# Nanobody substitutions at the interface with a YtzH-like protein

The target is a YtzH-like protein from Bacillaceae, and the sequence used here may represent one domain of it. The binding site combines its N-terminal loop with two helical stretches bearing both hydrophobic and charged side chains. The binder is a 116-residue nanobody (VHH).

Target sequence: MQLNYRDQLMLLKDILSEHESECCGSVAEYEQLERLIRSLMANAEVNDQLKQSLETIYTYCQNGKNSSDITDFIASHKGQLTQWLEDINALS

Starting binder sequence: EVQLVESGGGLVQPGRSLTLSCAASGFTISTKINGWYRQAPGKQRELVAAIGYKTTIYADSVKGRFTISRDNAKNSIYLQMNSLRPEDTALYYCAAFDLDTDREYWGQGTQVTVSS

Structure prediction before any mutation:
Amino acid sequence: MQLNYRDQLMLLKDILSEHESECCGSVAEYEQLERLIRSLMANAEVNDQLKQSLETIYTYCQNGKNSSDITDFIASHKGQLTQWLEDINALS
Amino acid sequence: EVQLVESGGGLVQPGRSLTLSCAASGFTISTKINGWYRQAPGKQRELVAAIGYKTTIYADSVKGRFTISRDNAKNSIYLQMNSLRPEDTALYYCAAFDLDTDREYWGQGTQVTVSS
């Protein structure tokens, strides 16, 4: 696919950064994150340690999508979002 | 039938602006990641801009000058190109990527030529 894994990681990081800084999100954003993560998990060029972080972020997406208050859910994960962004940057 | 049709290319002077349009038919563009790519003579095709649900990414060479957008009601994406430079001369392609099926769709391209 011409949209390579680095471009997909850039889109993923941009959504996570928006969650970290503004604590605003939507079900549609979580669904986009889930699609990106599934695509990255299937990509052999993505290393196993990055895939471990992506699995954790996928769980975050599932829980956030189903939460009663997405804004509050994102705010409660701010520290984790910071750590995930640092991990993605270090591992990609 | 699935189609992406680009329009809006042409010959423009450096420093001027141009808007590219891409109309999709046969599928809903908002359910895909959409992008603009370009290929200059003798170079590989490169990403110019992409848009997911709301989030956008840009090549470093176009940041601050180009803006990608999507109009779901018109099933279309756009590329606003400001402060055009001769190095922006290329064939510009509209693309859509379906991450669920691992499929990609391409237009035939529209030529942008920036020359005095």
């Amino acid at each position: 696919m011409q949209l390579n894994y680095r471009d997909q990681l850039m889109l993923l990081k941009d959504i996570l950064s928006e969650h970290e800084s503004e604590c605003c999100g939507s079900v549609a954003e979580y669904e986009q994150l889930e699609r990106l993560i599934r695509s990255l998990m299937a990509n052999a060029e993505v290393n196993d340690q990055l895939k471990q972080s992506l699995e954790t972020i996928y769980t975050y997406c599932q829980n956030g999508k189903n939460s009663s208050d997405i804004t509050d859910f994102i705010a409660s994960h701010k520290g984790q979002l910071t750590q995930w962004l640092e991990d993605i940057n270090a591992l990609s | 039938e699935v189609q992406l049709v680009e329009s809006g290319g042409g010959l423009v002077q450096p420093g001027r602006s141009l808007t590219l349009s891409c109309a999709a038919s046969g599928f809903t563009i908002s359910t895909k990641i959409n992008g603009w790519y370009r290929q200059a003579p003798g170079k590989q095709r490169e990403l110019v801009a992409a848009i997911g649900y709301k989030t956008t990414i840009y090549a470093d060479s176009v940041k601050g000058r180009f803006t990608i957008s999507r109009d779901n009601a018109k099933n279309s994406i756009y590329l606003q190109m400001n402060s055009l430079r001769p190095e922006d001369t290329a064939l510009y392609y509209c693309a859509a990527f379906d991450l669920d099926t691992d499929r990609e769709y391409w237009g035939q391209g529209t030529q942008v030529t920036v020359s005095s």

None of these binders has been made or assayed, and all structures and binding effects are computed predictions. Numbering runs sequentially along each chain and follows no antibody scheme. Each variant is built from and compared with the parent, meaning the best design up to that point. All substitutions are in the binder, and target residues are always identified as such.

## CDR1 and CDR3 at the target's N-terminus

For D to I at position 98, the predicted binding outlook is negative. In CDR3, D98 only grazes target M1, whereas I98 rests against target L3 in a shifted pose. Backbone hydrogen bonds now link binder Y53 and K54 with target D14, but binder I33 loses target L3 and binder Y37 loses target Q2. The new hydrophobic contact may come at the expense of the existing fit.

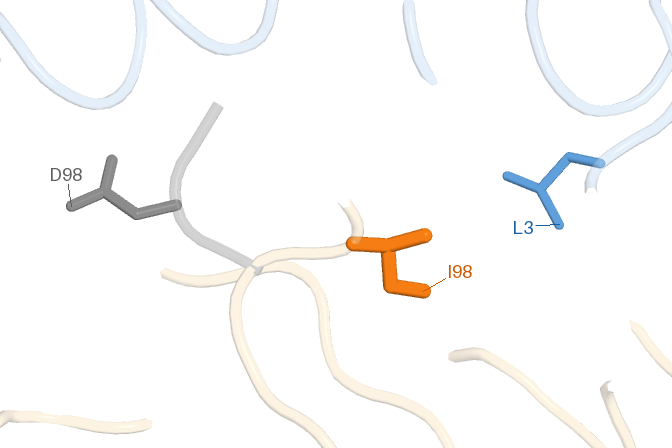
D to I at position 98 near target L3, with the parent overlaid on the new pose (old side chain gray, new orange, target residues blue). These views use one predicted model apiece and draw its polar contacts as dashes; the text follows the consensus of the predictions, so the two can differ.

Combining I to Y at position 33, T to R at position 56 and E to D at position 104 probably impairs binding severely. In the parent, I33 contacts target L3 and L11, T56 brushes target D14, and E104 hydrogen-bonds to the backbone of target Q2. The variant cannot be placed reliably on the target. Crowding by tyrosine and the shorter reach of aspartate are plausible causes, but neither is isolated.

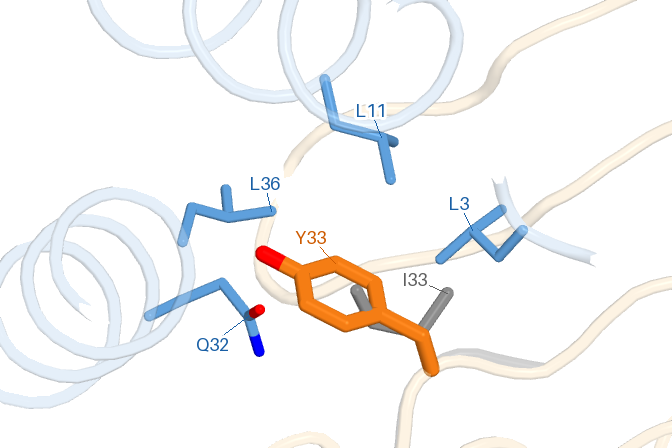
I to Y at position 33, overlaid on the parent's pose, with target L3, L11, Q32 and L36.

## CDR2 and the target helices

Taken on its own, T to A at position 55 is predicted to favor binding strongly, and this variant becomes the parent. Alanine keeps the contacts of threonine with target D14 and I15, while neighboring binder T56 gains a backbone hydrogen bond to target D14. Removing a branched side chain probably lets CDR2 settle closer to the helix.

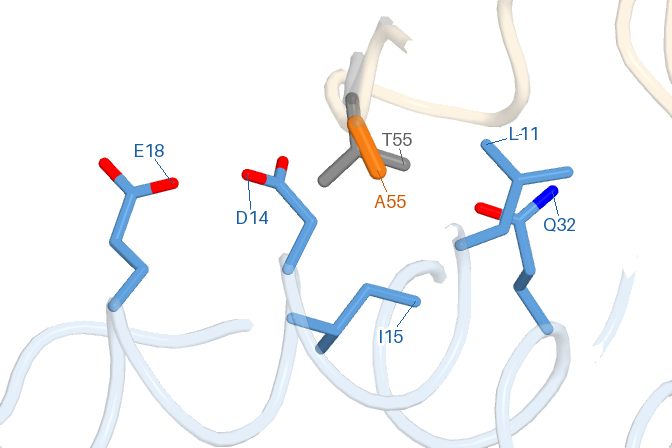
T to A at position 55, with target L11, D14, I15, E18 and Q32.

For binding to the target, A to V at position 55 with F to P at position 97 and D to R at position 100 is predicted to be highly detrimental. The pose shifts, and V55 meets target M10 and D14. F97 covers target M1, Q2 and L3, whereas proline merely skims target Q32. The salt bridge from D100 to target R38 disappears, and arginine finds no stable partner. Any of these changes could contribute.

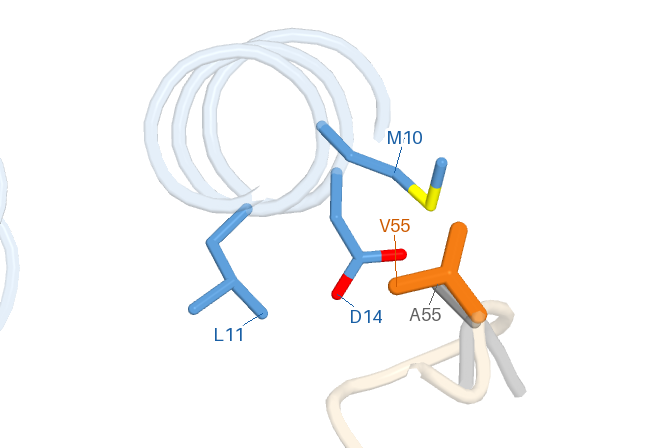
A to V at position 55, with the parent overlaid on the new pose, near target M10, L11 and D14.

Introducing G to A at position 52 improves the parent's modelled grip on the target, and the substitution is carried forward. Glycine scarcely reaches target L11 and Q32, while alanine sits against both, suggesting that its methyl group fills a small gap. Binder T31 gains a backbone hydrogen bond to target R35, and binder I33 reaches target L36. Binder Y53 exchanges a backbone hydrogen bond to target Q32 for a hydrogen bond to target S26.

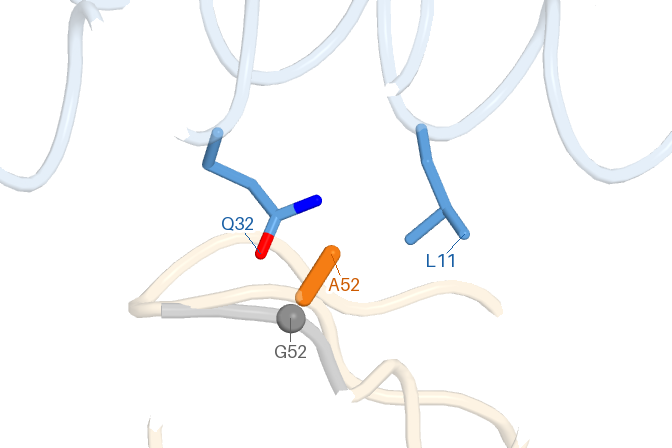
G to A at position 52, with target L11 and Q32.

With T to Q at position 31, Y to N at position 53 and D to Y at position 98, the computed binding outlook is strongly negative. In the parent, T31 bonds to target R35, Y53 lies across target A28, E29 and Q32, and D98 is peripheral. No dependable pose emerges for the variant, so its contacts cannot show which substitution is responsible.

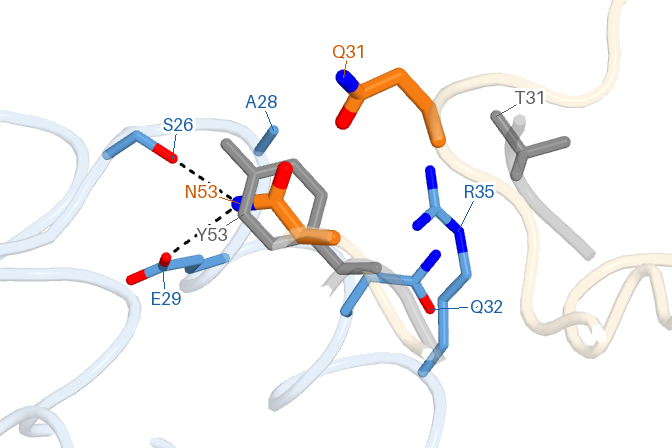
Y to N at position 53 and T to Q at position 31, with target S26, A28, E29, Q32 and R35.

Together, T to I at position 31, A to Y at position 52 and D to E at position 100 are expected to impair binding greatly. I31 lacks the backbone hydrogen bond to target R35. Y52 adds contact with target L36 and hydrogen bonds to target Q32, while the salt bridge from position 100 moves from target R38 to target R35. Binder Y53 loses target S26 and A28, which suggests that CDR2 is disturbed.

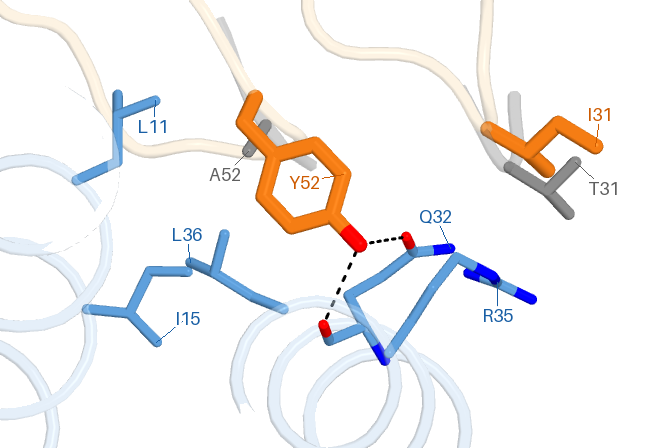
A to Y at position 52 and T to I at position 31, with target L11, Q32, R35 and L36.

On its own, A to Y at position 52 is predicted to disfavor binding strongly, so it could account for the preceding result. Tyrosine again reaches target L36 and hydrogen-bonds to target Q32. However, binder T31, I33 and Y53 lose their respective interactions with target R35, L36 and A28. The ring seems too large for a space that suits a methyl group, gaining contacts by displacing its neighbors.

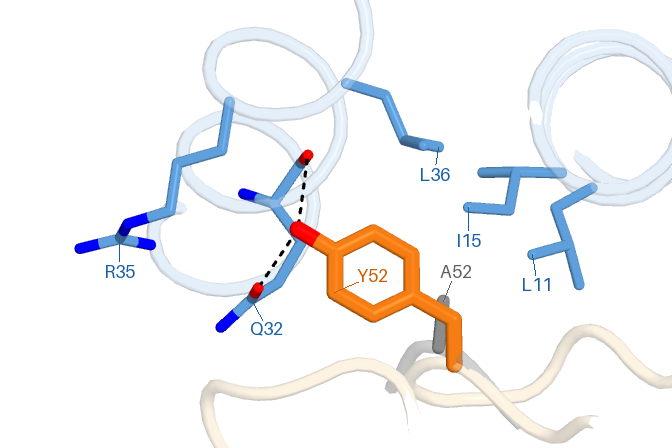
A to Y at position 52, with target L11, I15, Q32, R35 and L36.

For binding to the target, Y to T at position 53 is computed to be about neutral, and the parent is retained. Threonine keeps contact with target E29 and Q32 but gives up target A28 and the hydrogen bond to target S26. Neither the aromatic ring nor that bond appears essential.

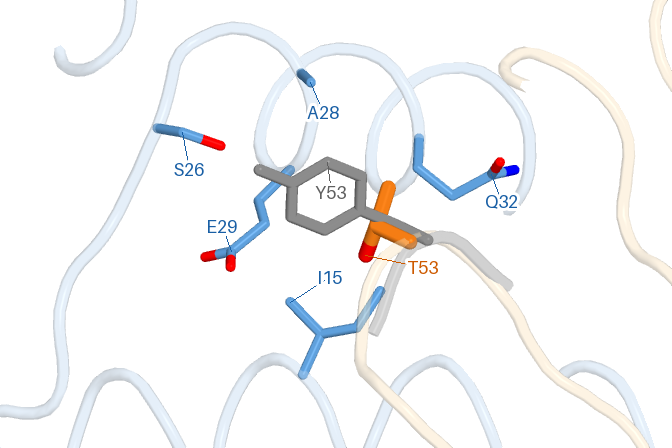
Y to T at position 53, with target S26, A28, E29 and Q32.

## The hydrophobic patch and its polar rim

Placing F to Y at position 97, L to D at position 99 and E to R at position 104 in the parent greatly loosens its predicted grip. All three original residues contact target M1, and L99 also meets target L36 and S39. The variant has no reliable pose. A charge in place of leucine could be costly on this partly hydrophobic surface, as could the charge reversal at position 104, but the effects are not separated.

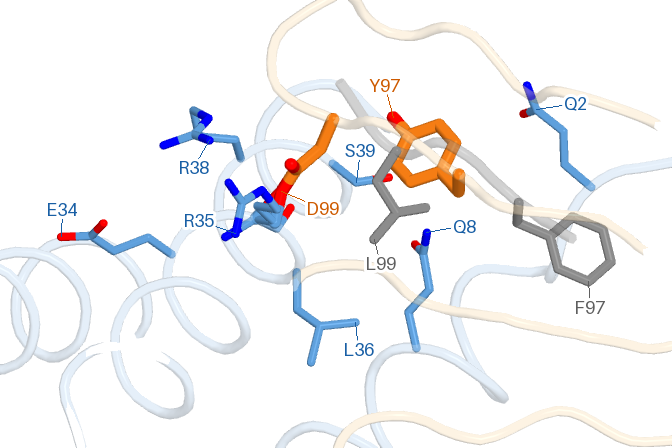
L to D at position 99 and F to Y at position 97, with target Q2, R35, L36 and S39.

For T to I at position 31, Y to F at position 53 and R to N at position 103, the predicted outlook for binding is negative. I31 again lacks the backbone hydrogen bond to target R35. F53 keeps target A28 and E29 but loses target S26 and Q32, while position 103 remains marginal. Because threonine at position 53 forgoes the bond to target S26 without evident cost, the other losses are likelier explanations.

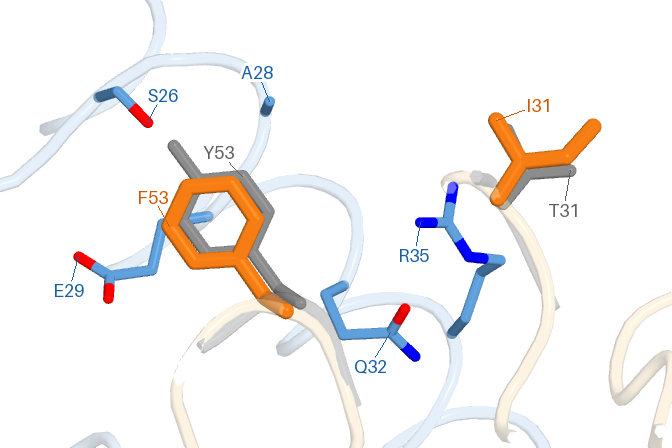
Y to F at position 53 and T to I at position 31, with target S26, A28, E29, Q32 and R35.

The combination of I to V at position 33, K to R at position 54 and A to S at position 55 is expected to make little difference to binding and is not kept. V33 retains target L3 but loses target L11 and L36. R54 just reaches target E18, where lysine has no steady contact. S55 preserves the contacts of alanine and adds hydrogen bonds to target D14 and the backbone of target L11. Gains and losses may cancel.

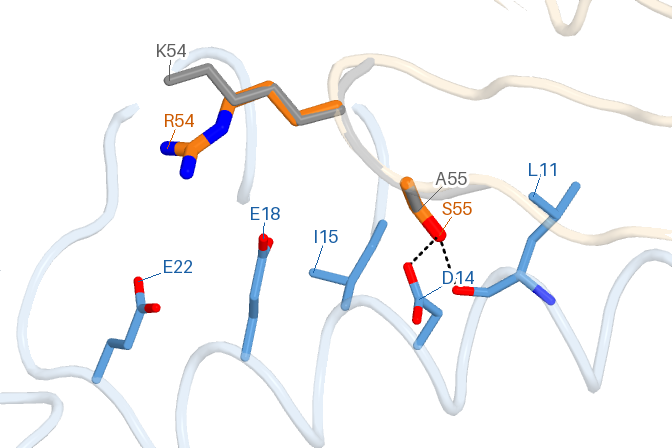
A to S at position 55 and K to R at position 54, with target L11, D14, I15 and E18.

Taken alone, D to M at position 102 appears binding-neutral in the model. Both side chains lie against target M1, so a more hydrophobic partner for that residue seems to offer no advantage here.

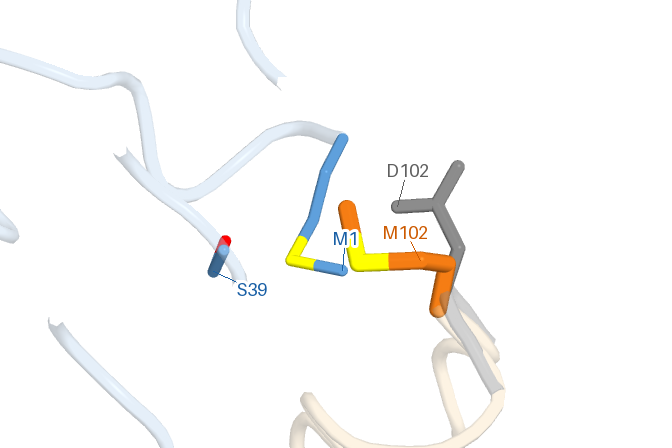
D to M at position 102, with target M1 and S39.

For binding to the target, D to Q at position 102 is predicted to be neutral as well. Glutamine trades the contact with target M1 for a hydrogen bond to target S39. The position appears to tolerate charged, polar and hydrophobic residues, and the parent keeps aspartate.

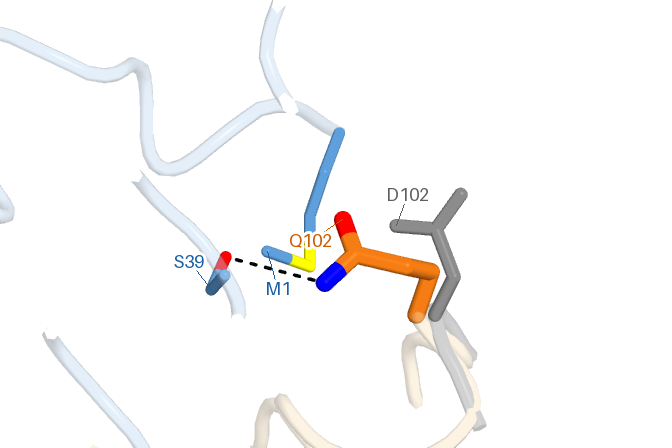
D to Q at position 102, with target M1 and S39.

Adding I to W at position 33, I to D at position 57 and D to V at position 102 sharply weakens the parent's modelled hold on the target. In a shifted pose, W33 contacts target L3 and D7, giving up target L11 and L36, and V102 meets target R35. I57 spans target D7, M10 and L11, whereas D57 retains only target M10. The bulk of tryptophan and repulsion between binder D57 and target D7 are both possible causes.

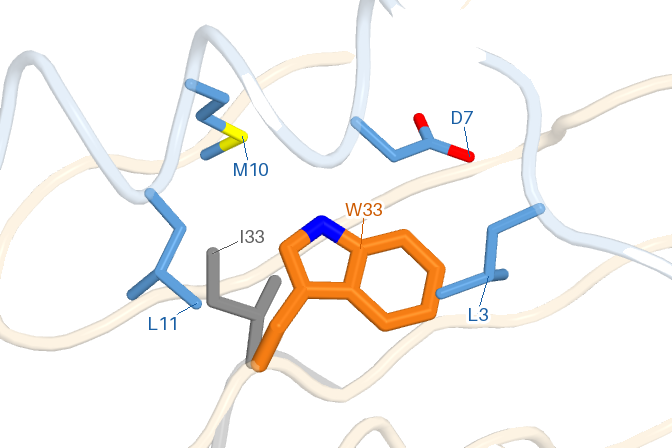
I to W at position 33, with the parent overlaid on the new pose, near target L3, D7, M10 and L11.

## The N-terminal loop and the adjoining helical face

For E to M at position 104, the computed binding outlook is strongly negative. Glutamate rests against target M1 and hydrogen-bonds to the backbone of target Q2, whereas methionine only brushes target M1. Binder W106 gains contact with target M1, but binder T31, I33 and Y37 lose interactions with target R35, L36 and Q2, respectively. The carboxylate probably anchors the N-terminal loop in a way that supports the wider interface.

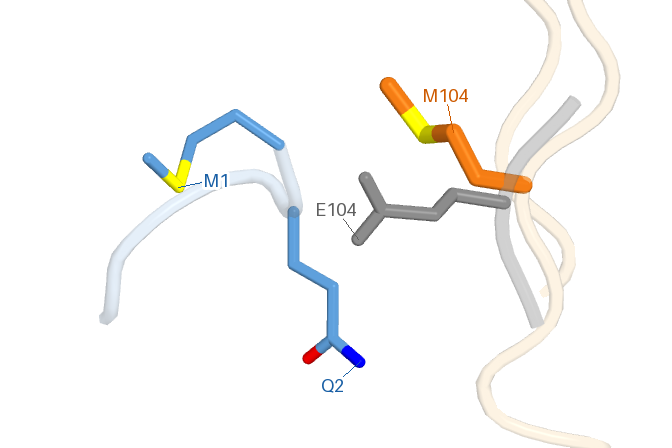
E to M at position 104, with target M1 and Q2.

A to F at position 52 is expected to impair binding. Phenylalanine adds target I15 and L36 to the contacts of alanine, and binder K54 gains salt bridges with target E18 and E29. Yet binder T31, I33 and Y53 lose the same interactions as with tyrosine at position 52. The penalty is smaller, but both results suggest that an aromatic ring crowds this site.

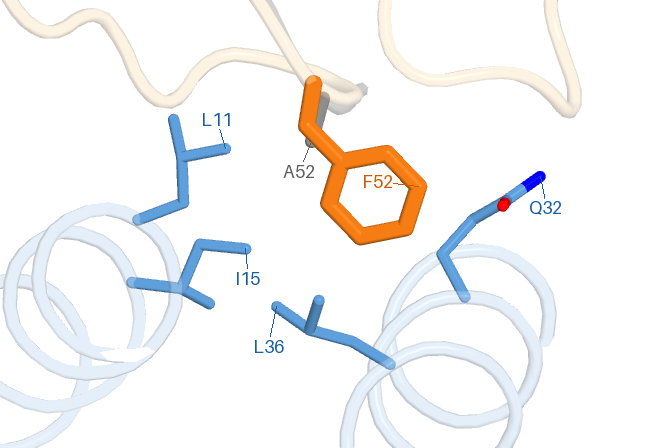
A to F at position 52, with target L11, I15, Q32 and L36.

Taken together, I to V at position 33, Y to L at position 53 and R to I at position 103 are predicted to favor binding, and all three pass into the parent. V33 keeps target L3 and L11 but loses target L36. L53 covers target A28, E29 and Q32 without the hydrogen bond to target S26. I103 has no stable contact, where arginine grazes target M1. These contacts do not explain the gain, and no single substitution can be credited.

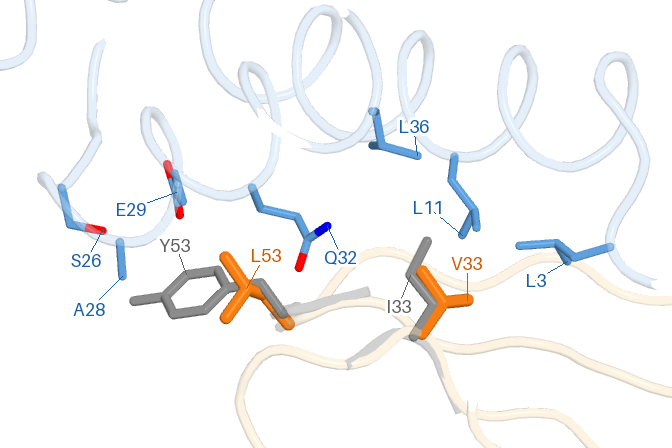
Y to L at position 53 and I to V at position 33, with target L3, L11, A28, E29 and Q32.

For binding to the target, L to R at position 99 is predicted to be highly detrimental. Leucine sits among target M1, R35, L36 and S39, and the arginine variant cannot be positioned with confidence. A long, positively charged side chain probably fits poorly in this partly hydrophobic space beside target R35.

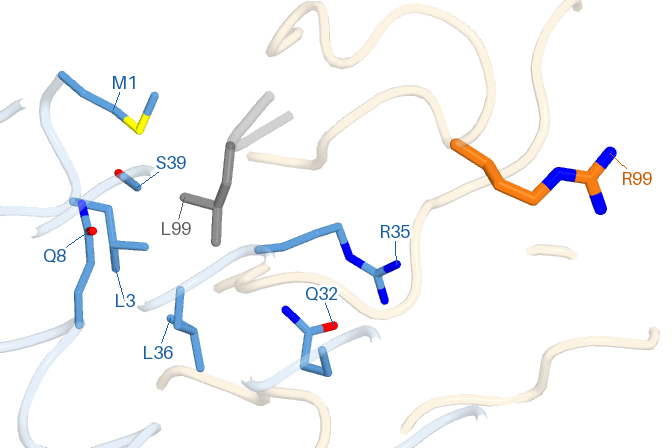
L to R at position 99, overlaid on the parent's pose, with target M1, R35, L36 and S39.

## The complete interface

The best design overall carries I to V at position 33, G to A at position 52, Y to L at position 53, T to A at position 55 and R to I at position 103. Its predicted binding is far better than that of the starting design, and its interface is modelled with confidence.

Final binder sequence: EVQLVESGGGLVQPGRSLTLSCAASGFTISTKVNGWYRQAPGKQRELVAAIALKATIYADSVKGRFTISRDNAKNSIYLQMNSLRPEDTALYYCAAFDLDTDIEYWGQGTQVTVSS

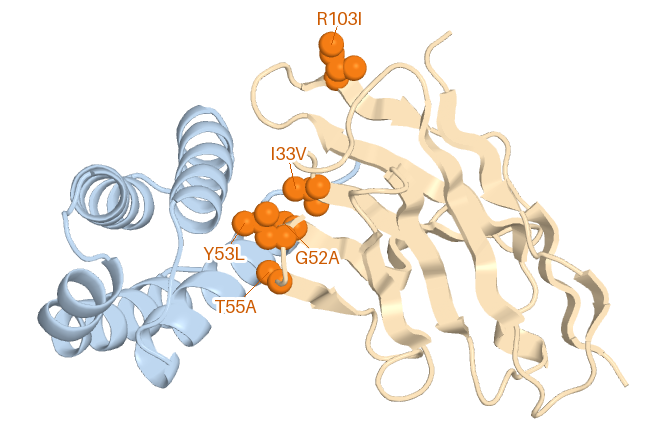
The final complex, with the target pale blue, the binder pale orange and side chains that differ from the start as orange spheres.

Against the helical surface around target L11, D14, I15 and Q32, the predictions favor small CDR2 side chains. Alanine is preferred to glycine or an aromatic ring at binder position 52, and to threonine at position 55, where serine seems tolerable in combination. Position 53 is more permissive, accepting tyrosine, threonine or, in combination, leucine. Aliphatic residues at positions 33 and 57 cover target L3, M10 and L11, although the evidence against aromatics at position 33 and aspartate at position 57 comes only from combined substitutions.

In CDR3, the predictions favor leucine at position 99 and a hydrogen-bonding glutamate at position 104. With less direct support, they also favor binder F97 over the target's N-terminus and binder D100 beside target R35 and R38. Position 102 can vary. The changes to avoid are aromatic bulk at position 52, isoleucine at position 98, charge at position 99 and loss of the glutamate at position 104. Overall, the models favor a close fit that preserves neighboring interactions over larger side chains that add contacts of their own.